The target was a bacterial GIY-YIG domain-containing protein.

Target sequence: MEVTVYILRCADGSYYTGLTKQDIEARVWEHNAAIYDGYTRHRLPVELVFTETYDRILDAIVRERQIKGWSRVKKQALIAMNYEGLPELSKNRSKRSG

Starting antibody Fv, numbered sequentially along each chain: VH: QVQLQESGAEVMKPGASVKISCKATGYTFTSYTTEWVKQRPGHGLEWIGEINLLSGKTYYNEKFKGKATFTADTSSNTAYMQLSSLTSEDSAVYYCARKDFDNIYWGQGTTLTVSS VL: DIELTQSPATLSVTPGDSVSLSCRASQSISKYLHWYQQKSHESPRLLIKYATTLISGIPSRFSGSGSGTDFTLSINSVETEDFGMYFCQQVGDDPLTFGGGTKLEIK

A model of the two together, with the target as the first chain:
């Protein structure tokens, strides 16, 4: 089973961190379609800027909570390290050391 | 060049309904949220609500529930607002606005006059 | 509903003067405030998004400041094309709401 931890850049310049078992393209579409009446709805449009994939949901939950707690600068550093690895909308990646 | 084109001015009798359109043209937008705003002299600007053209999802200002109904035609990039049971209080200029990443684009306004 | 109170209601100035327009929110809205200009018989035009971000194509004599409940739009050296109405809008919570406006007019 694949779980994706992701970061969206919002129209106000802020970052939203989430996780999903569904296809990441579908999740981003749902955010931009205003399906969720939450953080992103008032900050549309959003764009996908980071993904990491995990085999186990517990590992993804730990990572998602970790990233949510980071400063803006630390999130930006994470995004920059993965910039060239992102596909245009989504990229599946196994999270492994090295 | 990005443009929002609204339907033209309307003169209506009390009790009628009217449907105002808002079509987006120009280069591709990245946002599909269309806002609707009412402007009357002495009452300023009032947010009526919004519709997302991708999903048809709507959010209404409680003040306008039952008065305004939003629909959309995604294939033509057009949003619609229907106003029902018109009264003189509905006489106003109605704007649509489309939020994008870099700006908020506004239609030219639709003047509605409700007179007996 | 979040109320936005704009002051003054009318501001009469000579071209070349510098001015500040106030918008106060009834509760904190963080940075979620936009500023618009509306000239007679025209639709609103976005000047400043999210309290401080100048929109591309808007002259640099316009600037925005503030956070929380107190916000200011500043125009450095008013030009003749700047006369008209100015509105603030909060965009953080439903229903979205507008201030009553400040009319900038020639003295």
């Amino acid at each position: 089973m694949e779980v994706t931890v992701y970061i969206l850049r919002c129209a106000d310049g802020s970052y939203y961190t989430g996780l999903t078992k569904q296809d990441i393209e579908a999740r981003v579409w749902e955010h931009n379609a205003a399906i969720y009446d939450g953080y992103t709805r008032h900050r549309l449009p959003v764009e996908l800027v980071f993904t990491e994939t995990y085999d186990r949901i517990l590992d993804a939950i730990v990572r998602e909570r970790q990233i949510k707690g980071w400063s803006r600068v630390k999130k930006q550093a994470l995004i920059a390290m993965n910039y060239e690895g992102l596909p245009e909308l989504s990229k599946n990646r196994s999270k492994r050391s090295g | 060049q990005v443009q929002l084109q609204e339907s033209g001015a309307e003169v209506m009798k009390p009790g009628a309904s009217v449907k105002i359109s808002c079509k987006a043209t120009g280069y591709t937008f990245t946002s599909y949220t269309t806002e609707w705003v009412k402007q009357r002299p002495g009452h300023g600007l009032e947010w009526i609500g919004e519709i997302n053209l991708l999903s048809g999802k709507t959010y209404y200002n409680e003040k306008f529930k039952g008065k305004a109904t939003f629909t959309a035609d995604t294939s033509s990039n057009t949003a619609y607002m229907q106003l029902s049971s018109l009264t003189s209080e509905d006489s106003a200029v109605y704007y649509c606005a489309r939020k994008d990443f870099d700006n908020i684009y506004w239609g030219q306004g639709t003047t509605l006059t409700v007179s007996s | 509903d979040i109320e936005l109170t704009q002051s003054p209601a009318t501001l009469s100035v000579t071209p070349g003067d510098s001015v500040s327009l106030s918008c106060r929110a009834s509760q904190s809205i963080s940075k979620y405030l936009h500023w618009y200009q509306q000239k007679s018989h025209e639709s609103p035009r976005l000047l400043i998004k999210y309290a401080t971000t100048l929109i591309s194509g808007i002259p640099s004599r316009f600037s925005g400041s503030g956070s929380g409940t107190d916000f200011t739009l500043s125009i450095n050296s008013v030009e003749t094309e700047d006369f008209g109405m100015y509105f603030c809008q909060q965009v953080g919570d439903d229903p979205l709401t507008f201030g009553g406006g400040t009319k900038l007019e020639i003295k």

All structures, and every verdict on whether binding rose, fell or held, were computed rather than measured.

The binder bearing heavy p.Glu50Trp was predicted to underperform the starting design by a wide margin. Heavy Glu50 had formed a salt bridge with target Arg41, and with tryptophan there the complex could not be modelled reliably. Lost charge and added bulk were both plausible causes, and the starting design remained the current lead.

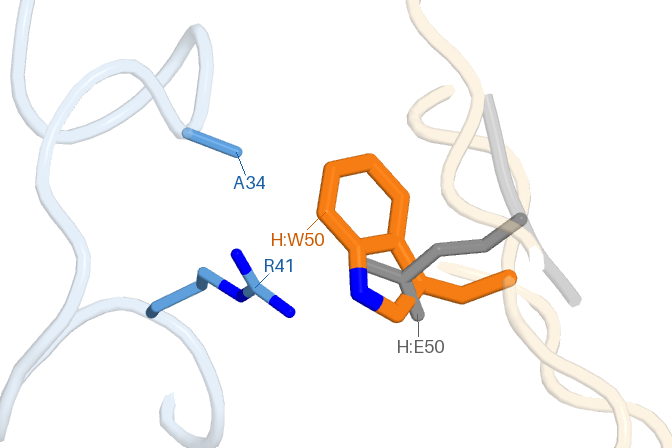
Heavy p.Glu50Trp, with the old side chain in gray, the new one in orange, and target Ala34 and Arg41 in blue. Each close-up shows one of several predicted models, with close polar atoms joined by dashes; the text goes by what most predictions agree on, which may be fewer bonds.

Heavy p.Thr30Ser + light p.Tyr32Asp: a better predicted binder, which became the current lead. Heavy position 30 only grazed target Pro45 with either side chain. Light Tyr32 had packed against and hydrogen-bonded to target Asp12 and Arg43, whereas aspartate made a salt bridge with Arg43. That pairing may have outweighed the like charge of nearby Asp12, although neither edit was tested alone.

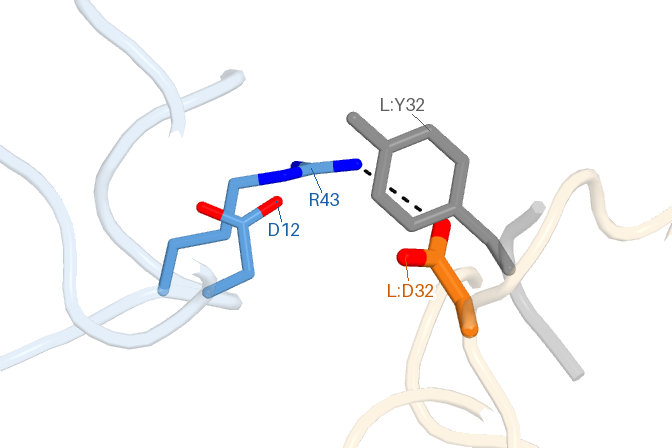
Light p.Tyr32Asp beside target Asp12 and Arg43.

The takeaway for heavy p.Leu54Phe + light p.Gly92Leu was that predicted binding deteriorated, so both were dropped. Heavy Leu54 had rested against target Trp29 and Ala33, but phenylalanine merely brushed Trp29, suggesting that the larger ring fitted this patch poorly. Light position 92 stayed at the fringe of target His42.

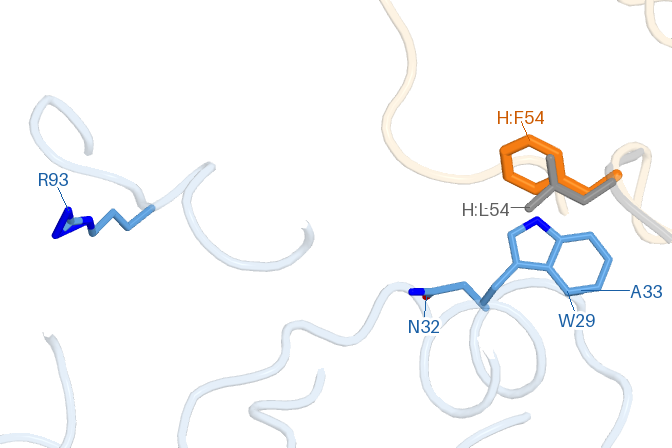
Heavy p.Leu54Phe with target Trp29, Asn32 and Ala33.

The modelled interaction made by the heavy p.Glu50Asp + light p.Leu96Thr design lost strength against the current lead. The shorter acid still reached target Arg41, while light position 96 gave up a marginal contact with target His42. Elsewhere, heavy Ser31 came off target Pro45 and heavy Phe101 gained packing, so the contacts offered no clear explanation.

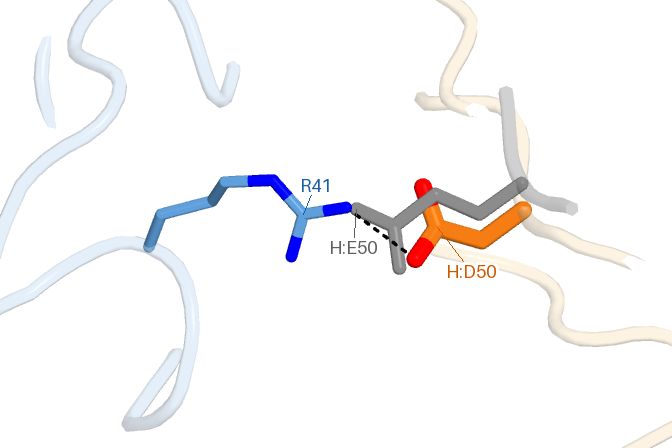
Heavy p.Glu50Asp next to target Arg41.

A note on heavy p.Lys57Leu + light p.Tyr50Arg: predicted binding went up, and both edits were carried forward. Heavy Lys57 had only skimmed target Ala33 through Ile35, whereas leucine made a hydrophobic contact with Ile35. Light Tyr50 had lain against target Ala11 and Asp12 and hydrogen-bonded to the His42 backbone. Arginine instead formed a salt bridge with Asp12 and packed against it and Ser14. Heavy Phe101 also picked up target Cys10, Ala11 and Val46, so the gain had several possible sources.

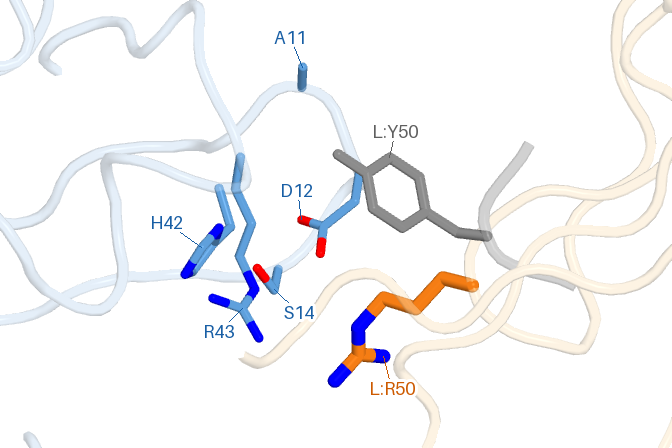
Light p.Tyr50Arg among target Ala11, Asp12, Ser14, His42 and Arg43.

The binder bearing heavy p.Lys99Gly fell far short of the current lead in the predictions. Heavy Lys99 had made only glancing contact with target His42 through Pro45, and glycine still grazed Leu44 and Pro45, so the contacts hardly explained so large a loss. Glycine may have loosened the heavy CDR3 loop that carried Phe101.

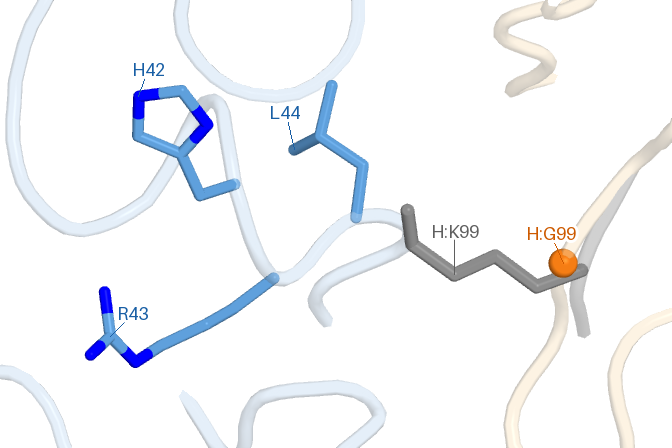
Heavy p.Lys99Gly alongside target His42, Arg43 and Leu44.

Heavy p.Leu54Glu + heavy p.Phe101Val: a much worse predicted binder. Heavy Phe101 had spread across target Cys10, Ala11, Pro45, Val46 and Glu47, of which valine retained only Pro45. Glutamate at heavy position 54 kept target Trp29 but lost Ala33. The binder also shifted on the target, and light Lys49 and Arg50 shed contacts, perhaps because hydrophobic support had weakened at both edited sites.

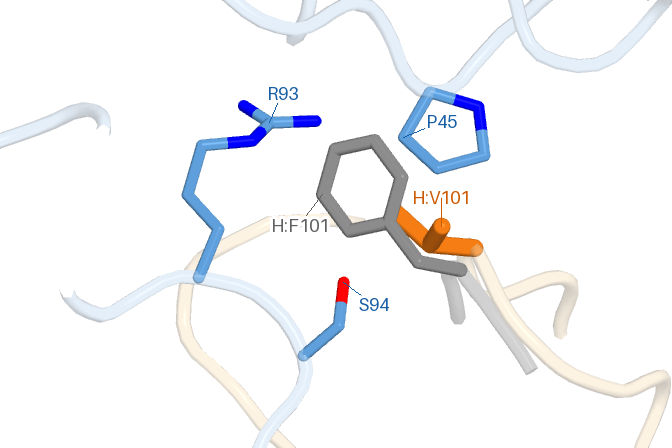
Heavy p.Phe101Val with target Pro45, Arg93 and Ser94, the old binder superimposed on the new pose.

For heavy p.Asn52Trp + heavy p.Leu54Val, the takeaway was a steep deterioration in computed binding. Heavy Asn52 had hydrogen-bonded to the backbone of target Asn32 and nestled against Ala33 and Ala34, while heavy Leu54 covered target Trp29 and Ala33. No dependable pose emerged afterwards, possibly because tryptophan could not fit where a small amide had approached the backbone.

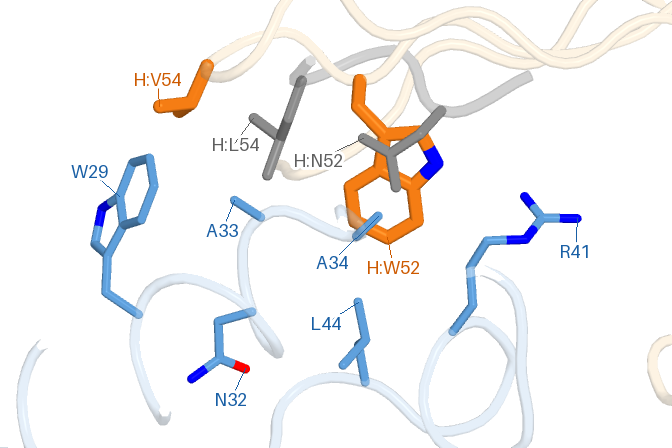
Heavy p.Asn52Trp + heavy p.Leu54Val with target Trp29, Asn32, Ala33 and Ala34.

The interaction made by the heavy p.Ser55Gly + light p.Arg50Lys design was predicted to be weaker than that of the current lead. Glycine gave up the packing and backbone hydrogen bond that heavy Ser55 had made with target Ala33. Light Lys50 preserved the salt bridge to target Asp12, but lost Ser14 and sat near the positive Arg43. Either edit could have been responsible.

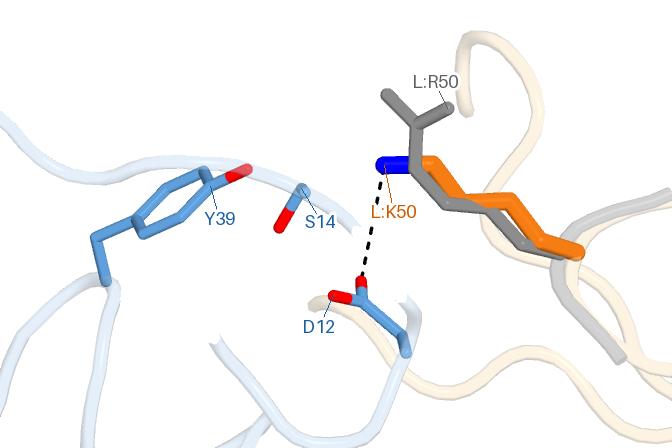
Light p.Arg50Lys with target Asp12, Ser14 and Tyr39.

With heavy p.Lys99Gly + light p.Leu96Ala, predicted binding went down sharply. Heavy Gly99 again just skirted target Leu44 and Pro45, and light Ala96 lost leucine's faint contact with target His42. Some packing was even gained elsewhere, so this repeated loss suggested a role for heavy Lys99 beyond direct contact.

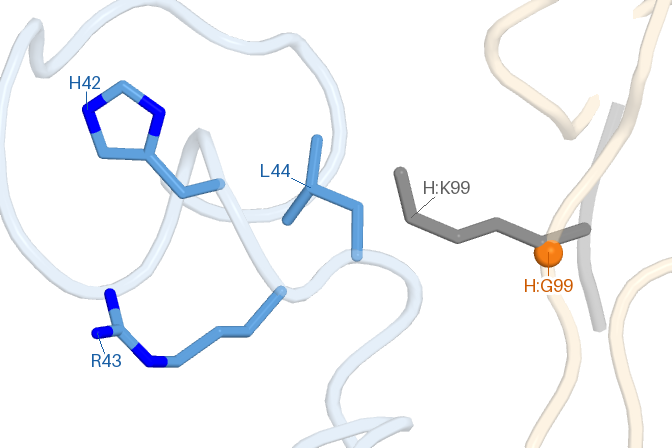
Heavy p.Lys99Gly shown with target His42, Arg43 and Leu44.

The binder bearing heavy p.Glu50Tyr + heavy p.Leu54Asp was computed to underperform the current lead severely, and it could not be placed with confidence. An aromatic ring had again replaced the acid that paired with target Arg41, while a short charged side chain replaced the leucine on target Trp29 and Ala33. Both looked chemically mismatched.

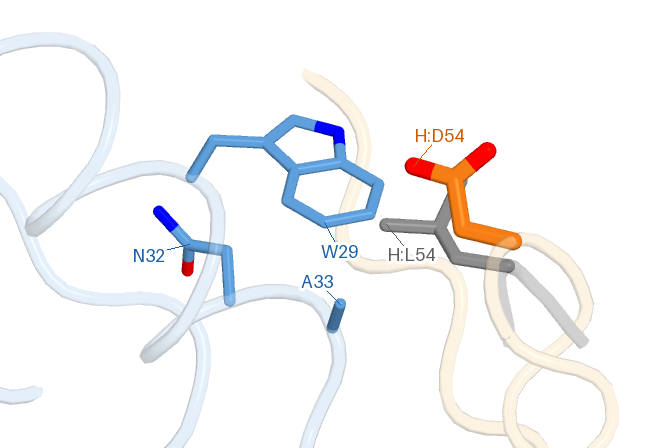
Heavy p.Leu54Asp near target Trp29, Asn32 and Ala33.

Heavy p.Asp100Phe + light p.Asp32Trp: a far worse binder by prediction, with no trustworthy pose. Heavy Asp100 had been peripheral to target Ala11 and Pro45, but light Asp32 had supplied the salt bridge to target Arg43. Exchanging both acids for large rings removed that pairing and may also have crowded the interface.

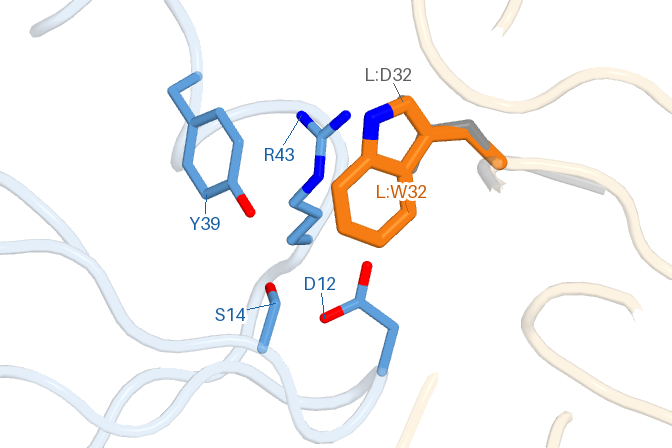
Light p.Asp32Trp with target Asp12, Ser14, Tyr39 and Arg43.

The takeaway for light p.Arg50Tyr was that modelled binding deteriorated greatly. The restored tyrosine packed against target Ala11, Asp12 and Arg43 and hydrogen-bonded to the His42 backbone, but the Asp12 salt bridge and Ser14 contact were gone. This reversion isolated the value of light Arg50, and implied that charge pairing mattered more here than aromatic packing.

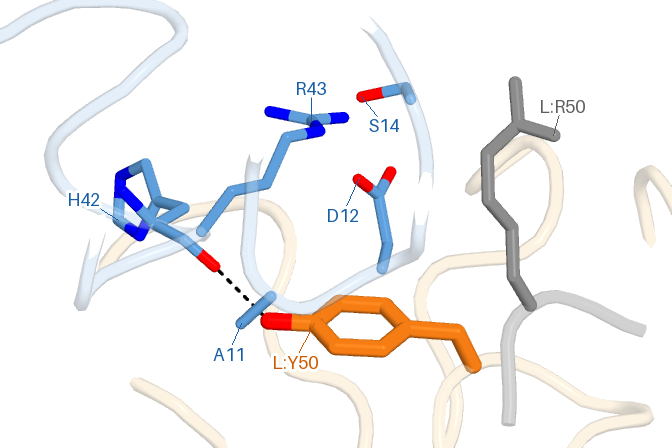
Light p.Arg50Tyr amid target Ala11, Asp12, Ser14, His42 and Arg43.

The predicted interaction of the heavy p.Tyr59His + light p.Asp32Leu design lost a great deal of strength against the current lead. Heavy Tyr59 had hydrogen-bonded to the target Ala34 backbone and leaned on Asp37 and Arg41, whereas histidine packed and hydrogen-bonded only with Arg41. Light Leu32 still touched target Arg43 but could not form a salt bridge. Removing the like charge near target Asp12 was apparently too little compensation.

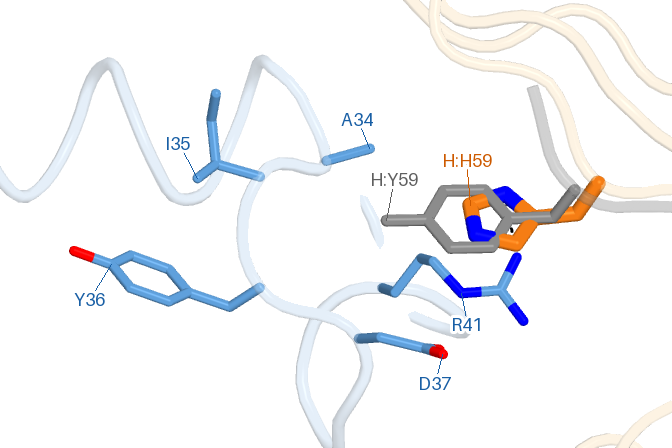
Heavy p.Tyr59His with target Ala34, Asp37 and Arg41.

A note on light p.Val91His: computed binding went up, making this design the current lead. Valine had scarcely reached target His42, while histidine packed against target Asp12 and hydrogen-bonded to it. The gain belonged to this edit alone, and probably came from giving that acid another polar partner.

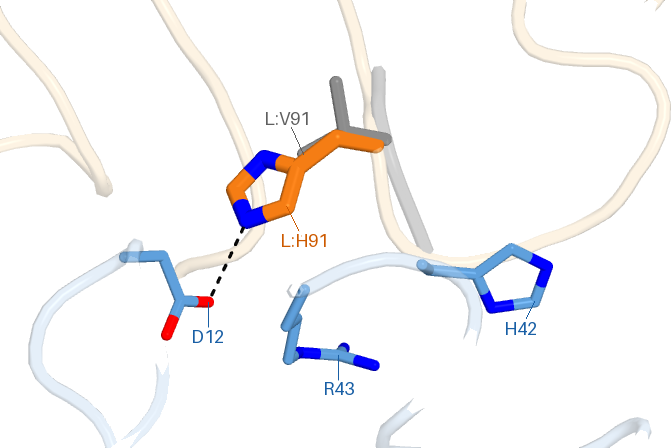
Light p.Val91His beside target Asp12, His42 and Arg43.

The binder bearing heavy p.Phe101Tyr was predicted to underperform the current lead. Tyrosine kept target Pro45, Val46 and Glu47 and added a hydrogen bond to the Val46 backbone, but lost Cys10 and Ala11. The new bond seemingly did not repay the lost packing or the cost of burying a hydroxyl.

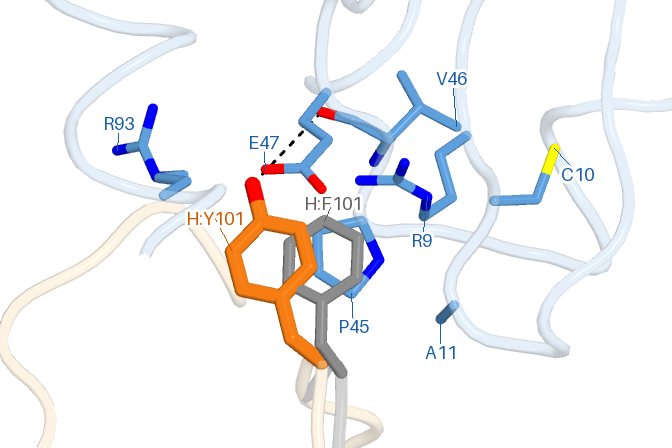
Heavy p.Phe101Tyr with target Cys10, Ala11, Pro45, Val46 and Glu47.

Heavy p.Ser55Asn + heavy p.Phe101Leu: a much poorer predicted binder. Heavy Asn55 retained the hydrogen bond to the target Ala33 backbone but not serine's packing. Heavy Leu101, like valine earlier, held only target Pro45. This fitted a need for a broad ring there, though the paired edit prevented a clean attribution.

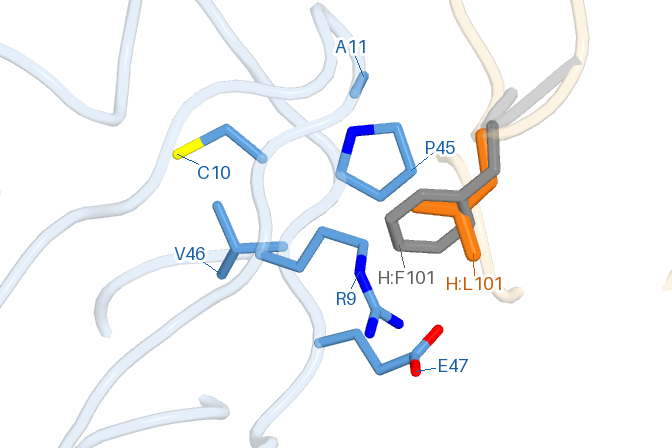
Heavy p.Phe101Leu among target Cys10, Ala11, Pro45, Val46 and Glu47.

The best design overall carried heavy p.Thr30Ser + heavy p.Lys57Leu + light p.Tyr32Asp + light p.Tyr50Arg + light p.Val91His. It was predicted to bind far better than the starting design, with a confidently modelled interface.

Final sequence: VH: QVQLQESGAEVMKPGASVKISCKATGYTFSSYTTEWVKQRPGHGLEWIGEINLLSGLTYYNEKFKGKATFTADTSSNTAYMQLSSLTSEDSAVYYCARKDFDNIYWGQGTTLTVSS VL: DIELTQSPATLSVTPGDSVSLSCRASQSISKDLHWYQQKSHESPRLLIKRATTLISGIPSRFSGSGSGTDFTLSINSVETEDFGMYFCQQHGDDPLTFGGGTKLEIK

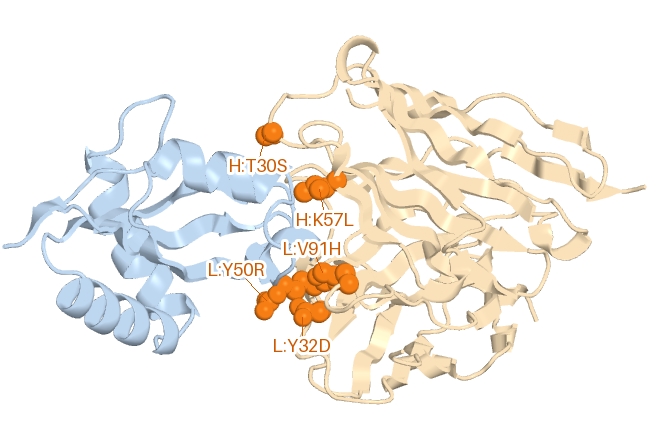
The whole final complex, with the target in pale blue, the binder in pale orange and the side chains that differ from the start as orange spheres.

On the light chain, the predictions favored polar partners for target Asp12: arginine at position 50 and histidine at 91, each supported by an edit made alone. They also favored designs with aspartate at light 32, opposite target Arg43, although that position only ever changed alongside another.

On the heavy chain, they favored phenylalanine at 101, spanning target Cys10, Ala11 and Pro45 through Glu47, along with glutamate at 50 for target Arg41 and lysine over glycine at 99. Paired edits gave more tentative support to the small polar heavy Asn52 and Ser55 against the target backbone, leucines at heavy 54 and 57 on target Trp29 and Ile35 respectively, and heavy Tyr59 reaching target Ala34. The edits to avoid, by these predictions, were those that put aromatic bulk in place of a salt bridge, shrank or hydroxylated heavy Phe101, or placed an acid on the hydrophobic patch around target Trp29.